# Tuning a nanobody against a Maritimibacter phospholipid-binding protein

The target is a PBP family phospholipid-binding protein from Maritimibacter: MRTALLPFALAAPITAQAEGAKLALDCTGPDGATHSFLFAPVETDDTGMGLVTVGDDATPGIAGGFFGPWSWIRDEVKYTLMVDGDATDAGVPMLLHALDTTSAPFTSTLENMTCEAPF

The starting binder is a 120-residue nanobody: QVQLQESGGGLVQPGGSLRLSCAASGFTFSKYVMNWVRQAPEKGLEWVSAIKGKSKKTYYKDSVKGRFTVSRDNAKNTLYLQMNSLKPEDAAQYYCAKLGSYYDGKPYYRGQGTQVTVSS

The site is mostly loops. One target stretch runs from Met82 to Asp89 and carries three aspartates, at 84, 86 and 89. The target's Phe66, Phe67, Pro118 and Phe119 supply hydrophobic surface, and another acidic loop surrounds Asp45. Numbering is sequential along each chain, rather than following an antibody scheme.

All structures and effects here are computed predictions and may not reflect real binding. Each mutant is built on, and compared with, the current lead, initially the starting nanobody.

## L99P and Y108F

L99P with Y108F probably leaves the binder attached less tightly, according to the prediction. In the lead, the binder's Leu99 and Tyr108, both in CDR3, rest against target Phe67, and Leu99 also reaches Phe119. The mutant cannot be placed reliably, so its contacts offer no explanation. Neither substitution is kept.

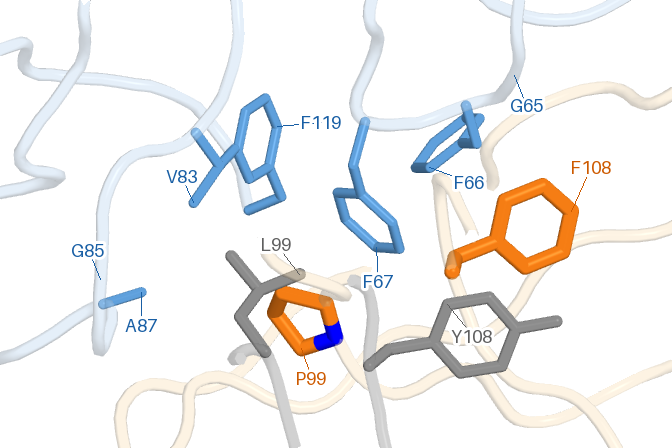
L99P and Y108F near target Phe67 and Phe119, with old side chains in gray, new ones in orange and target residues in blue. In every panel, a dashed line is a polar contact in that particular model; the discussion ignores those that don't recur across predictions.

## K31E and Y32H

After K31E and Y32H, the binder is predicted to hold on far more tightly, and this mutant becomes the current lead. In CDR1, Tyr32 lies against target Asp86 and Thr88, while its replacement, histidine, stays against Asp86 and hydrogen bonds to it. Binder residue 31 only grazes the target either way, but swapping a positive charge for a negative one could matter indirectly. The binder's Trp47 also gains contact with target Phe67.

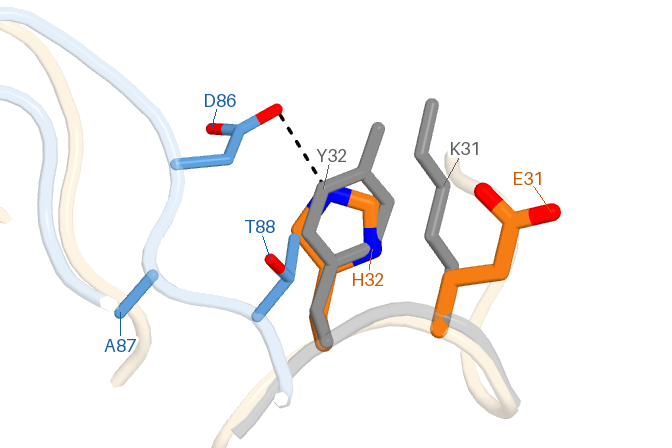
Y32H and K31E beside target Asp86, Ala87 and Thr88.

## G53Y and G100L

One would expect the G53Y and G100L mutant to bind more weakly than the current lead, which stays. Tyr53 in CDR2 keeps a backbone hydrogen bond to target Asp89 and adds packing there and on Thr88. In CDR3, however, Leu100 loses the glycine's backbone hydrogen bond with target Gly85, and neighboring Ser101 loses its bond to target Asp84. These losses may outweigh the added packing.

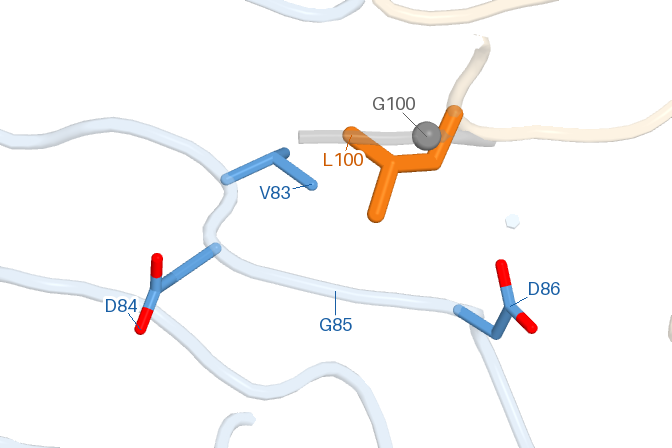
G100L beside target Val83 through Asp86.

## E31L and V33W

Carrying E31L and V33W, the binder forms a far weaker modelled interaction, and both are dropped. The lead's Val33, in CDR1, pairs its backbone with target Ala87 and nestles among Ala87, Thru88's neighbors aside, Thr88 and Phe119. Tryptophan may be too large for that space, though the mutant has no dependable pose to confirm it.

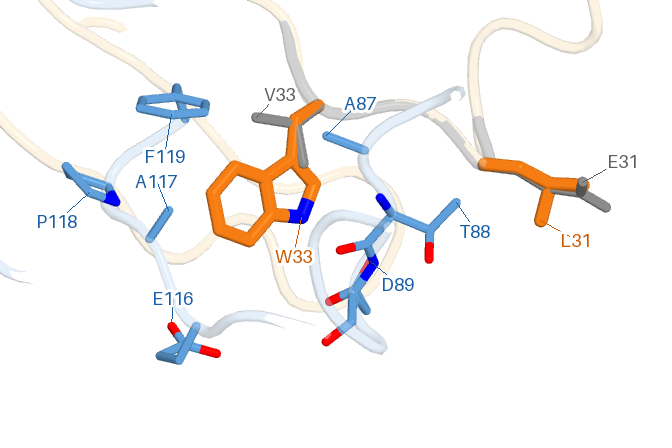
V33W and E31L laid onto the lead's pose, near target Ala87, Thr88 and Phe119.

## H32V and Y103G

Were the binder to take on H32V and Y103G, the predicted result would be better binding, so both carry forward. Val32 still touches target Asp86, without histidine's hydrogen bond. In CDR3, Gly103 gives up the tyrosine's contact with target Leu95, while binder Tyr102 gains a backbone hydrogen bond to target Asp84. Glycine may let the loop settle differently, but the contacts, mostly losses, do not readily explain the gain.

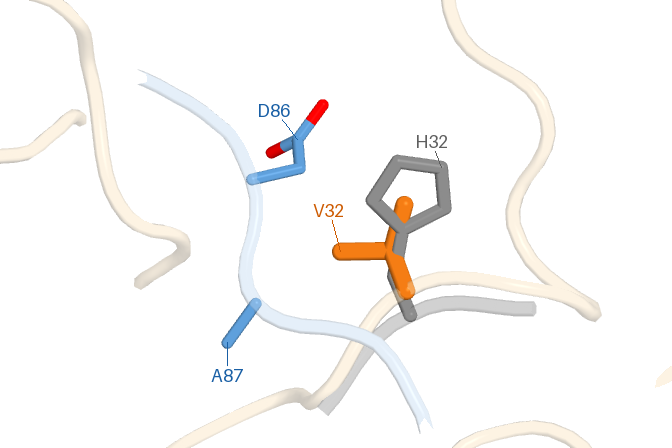
H32V next to target Asp86 and Ala87.

## L99P and Y108F on the current lead

In this background, L99P and Y108F probably loosen the predicted grip, and the lead stands. Pro99 meets the same target residues as leucine (Phe67, Val83 and Phe119), and Phe108 stays on target Phe67. With the partners unchanged, the cause is unclear. Proline's constrained backbone or the missing tyrosine hydroxyl could be responsible.

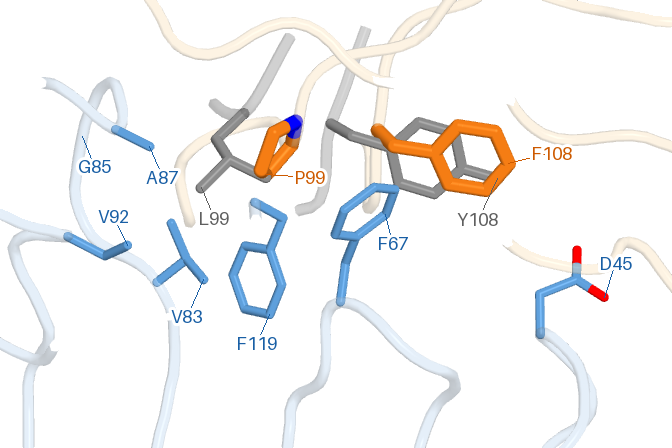
L99P and Y108F with target Asp45, Phe67, Val83 and Phe119.

## V32H, G100E and Y108W

After V32H, G100E and Y108W, the binder is expected to hold the target more loosely than the lead does. His32 regains its hydrogen bond to target Asp86, and Trp108 still covers target Phe67. Glu100, though, loses the backbone bond with target Gly85 and brings a negative charge close to Asp86. Repulsion is a plausible cost, and none of the three is kept.

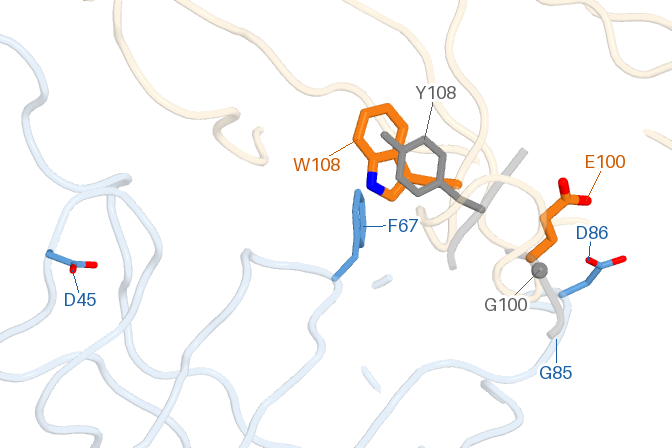
G100E and Y108W with target Phe67, Gly85 and Asp86.

## E31K, S55T and Y108G

One would expect the mutant with E31K, S55T and Y108G to bind far more weakly, so it is set aside. Thr55 in CDR2 preserves serine's hydrogen bonds to target Asp89, and Lys31 remains at the fringe. Gly108 removes the ring that lies against target Phe67, and the binder shifts position. That lost packing is a likely contributor, although the charge reversal at 31 may also count.

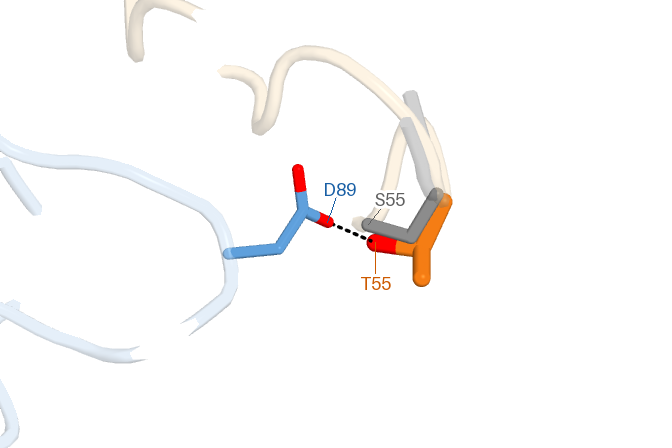
S55T beside target Asp89.

## E31D and A50E

With E31D and A50E, the computed interaction is far weaker than that of the lead, which remains in place. Asp31, like glutamate, hardly reaches the target. Ala50 in CDR2 sits at the edge of target Pro118 and Phe119, whereas Glu50 finds no lasting partner. The pose moves, and the binder's Val33 and Leu99 both lose target Phe119, suggesting that a charge is unwelcome beside this hydrophobic patch.

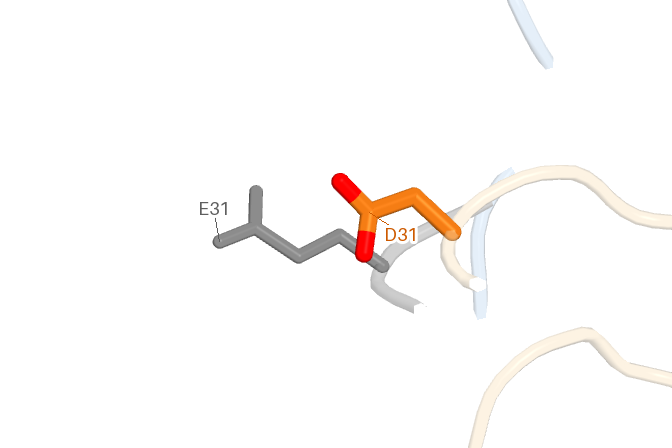
E31D, with no target residue near enough to be drawn.

## A50F, S55N and Y59P

Adopting A50F, S55N and Y59P, all in CDR2, would bring a large predicted loss of binding, so the lead is unchanged. Phe50 does press against target Pro118 and Phe119, but binder Val33 loses its own contact with Phe119. Asn55 forfeits serine's hydrogen bonds to target Asp89, and Pro59 lacks tyrosine's contact with target Pro118. The new ring apparently cannot make up for all this.

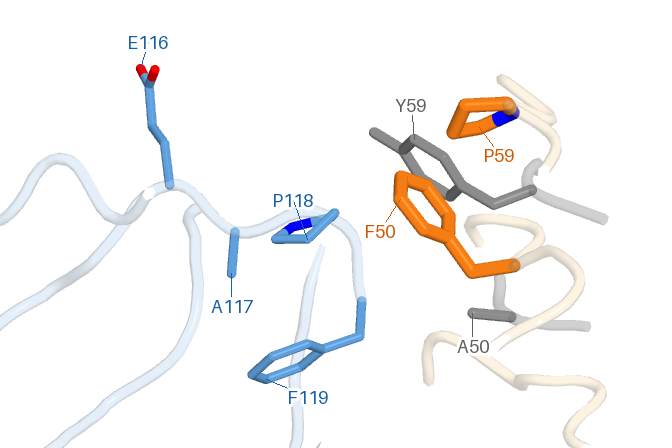
A50F and Y59P near target Pro118 and Phe119.

## K54A, G100K and S101T

Together, K54A, G100K and S101T probably tighten the modelled binding, and this mutant becomes the current lead. Ala54 keeps the hydrogen bond to target Asp89, which needs only backbone. Lys100 loses glycine's bond with target Gly85, but Thr101 makes its own to that backbone while still touching target Asp84. Binder Tyr102 trades its bond to Asp84 for backbone pairing with target Val83 and packing on Pro69. Lysine makes little direct contact, though its charge may suit the acidic surroundings.

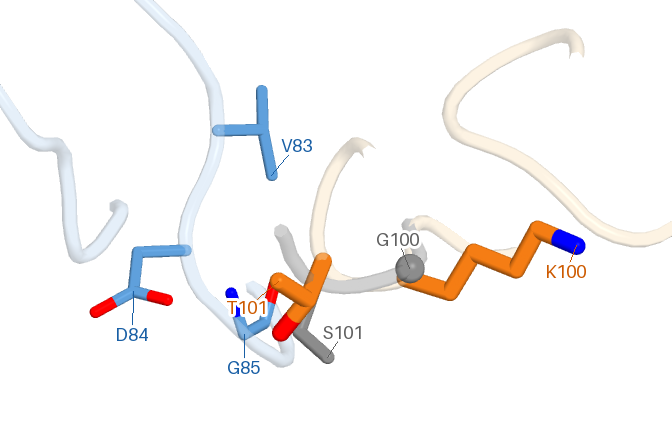
S101T and G100K alongside target Val83, Asp84 and Gly85.

## V32Y, Y59H and L99Y

After V32Y, Y59H and L99Y, the binder's predicted hold is far looser, and all three are discarded. In the lead, Val32 touches target Asp86, Tyr59 touches target Pro118, and Leu99 fits among target Phe67, Val83 and Phe119. Tyrosine could overcrowd that last space, but without a trustworthy pose for the mutant, this remains a guess.

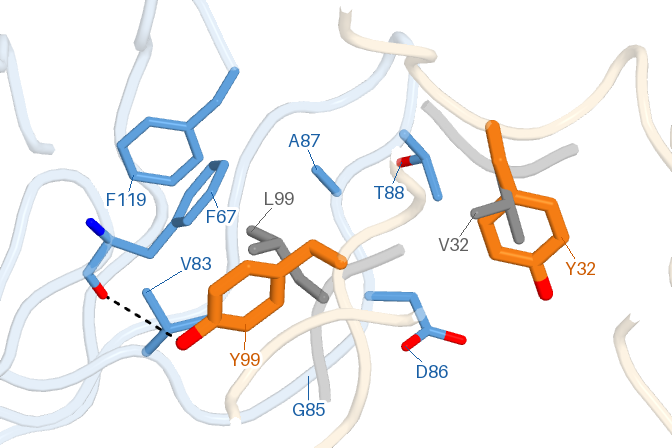
L99Y and V32Y with target Phe67, Val83, Asp86 and Phe119.

## L99H and K106S

One would expect weaker binding from the L99H and K106S mutant, so the lead stays. His99 keeps target Phe67 and Val83 but exchanges Phe119 for Ala87. Further along CDR3, Ser106 loses lysine's hydrogen bonds to the target backbone at Asp45 and Gly64. A polar ring in a hydrophobic spot and a side chain too short to reach could both contribute.

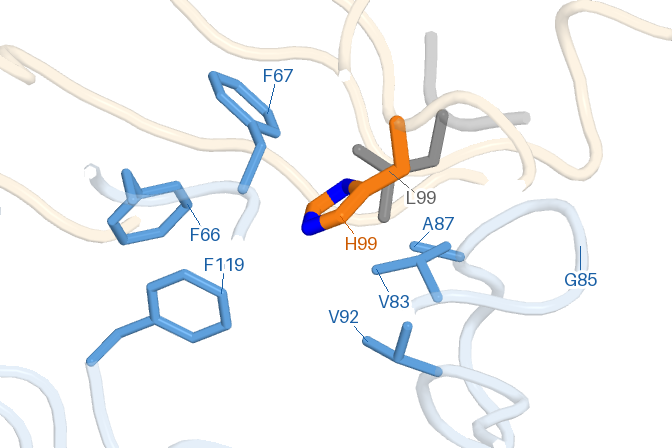
L99H among target Phe67, Val83, Ala87 and Phe119.

## N35L and Y102V

Carrying N35L and Y102V, the binder makes a weaker predicted interaction than the lead, and neither is retained. Leu35 in CDR1 touches target Phe67 just as asparagine does. Val102 keeps tyrosine's contacts with target Pro69 and Met82, along with its backbone pairing to Val83. Target Phe119 passes from binder Val33 to Ala50, but these modest changes give no clear reason for the loss.

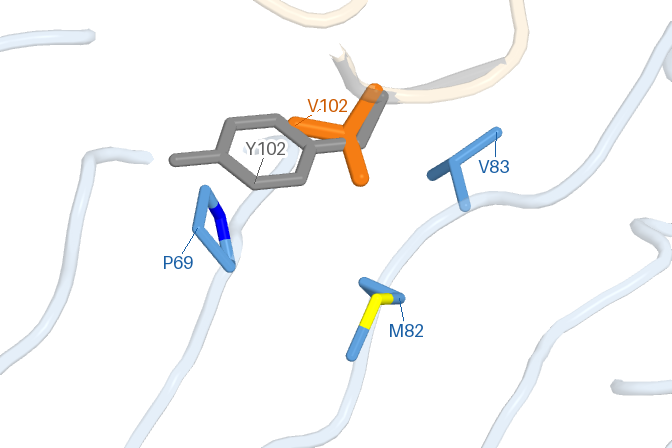
Y102V beside target Pro69, Met82 and Val83.

## L99G and Y102V

Were the binder to take on L99G and Y102V, a large loss of binding would be expected, so the lead holds. Gly99 has no side chain to fill the space among target Phe67, Val83 and Phe119. Val102 now loses target Pro69 and the backbone pairing with Val83. In the framework, Val37 leaves target Phe67 and Leu45 loses its hydrogen bonds to target Asp45. Emptying position 99 may unsettle the wider interface.

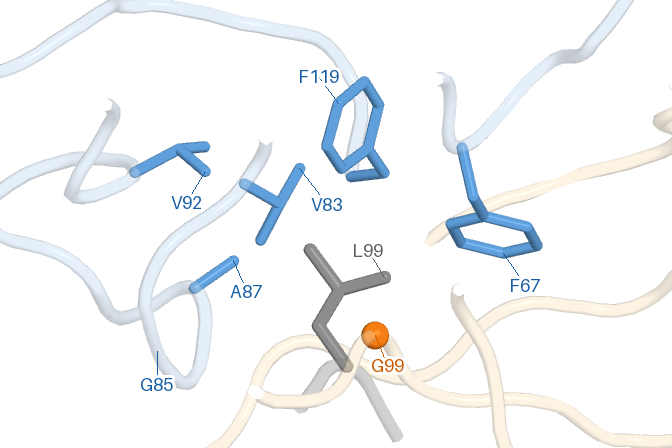
L99G among target Phe67, Val83 and Phe119.

## K98N and K106H

K98N with K106H probably leaves the binder less tightly bound, by the prediction, and the pair is not kept. The lead's Lys98 forms a salt bridge with target Asp86, and its Lys106 bonds to the backbone of target Asp45 and Gly64. Neither replacement keeps a stable contact, which suggests that these CDR3 positions benefit from lysine's reach and charge.

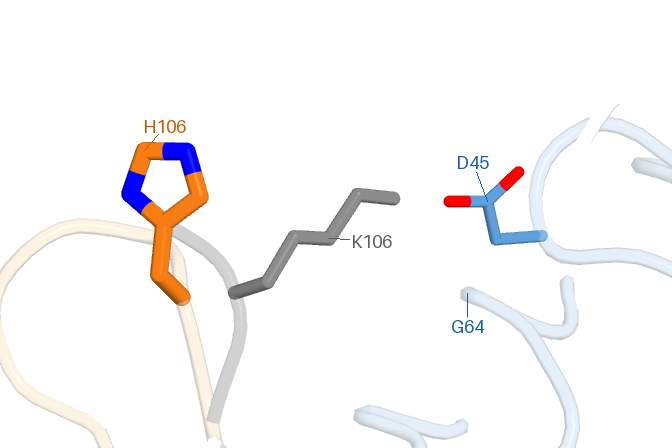
K106H near target Asp45 and Gly64.

## What this target wants from a binder

The best design overall carries K31E, Y32V, K54A, G100K, S101T and Y103G, and is predicted to bind far more tightly than the start: QVQLQESGGGLVQPGGSLRLSCAASGFTFSEVVMNWVRQAPEKGLEWVSAIKGASKKTYYKDSVKGRFTVSRDNAKNTLYLQMNSLKPEDAAQYYCAKLKTYGDGKPYYRGQGTQVTVSS

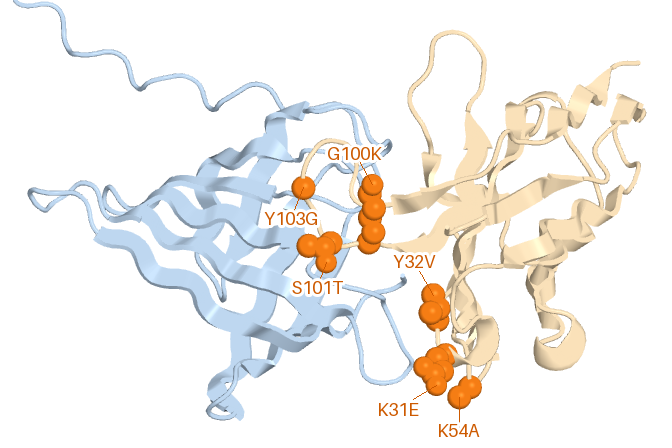
The whole final complex, with the target in pale blue, the binder in pale orange and side chains that differ from the start as orange spheres.

Every mutant combines substitutions, so preferences at single positions are inferences. Around the target's Phe67, Pro118 and Phe119, the predictions favor well-fitted hydrophobic side chains on the binder: leucine at 99, valine at 33, a small alanine at 50, and the rings of Trp47, Tyr59 and Tyr108. The binder's Tyr102 extends this packing to target Pro69 and Met82.

Along the acidic loops, they favor hydrogen bond donors and positive charge. The binder's Ser55 and the backbone of residues 53 to 55 hold target Asp89, while its Lys98 pairs with target Asp86, and its Thr101 and Lys106 bond to target backbone. The favored combinations also include a compact valine at 32, lysine at 100, glycine at 103 and, for reasons the contacts leave open, glutamate at 31.

The predictions argue against replacing the binder's Leu99, putting bulk at 33, placing glutamate at 50 or 100, stripping the rings from 59 or 108, and giving up the lysines at 98 and 106.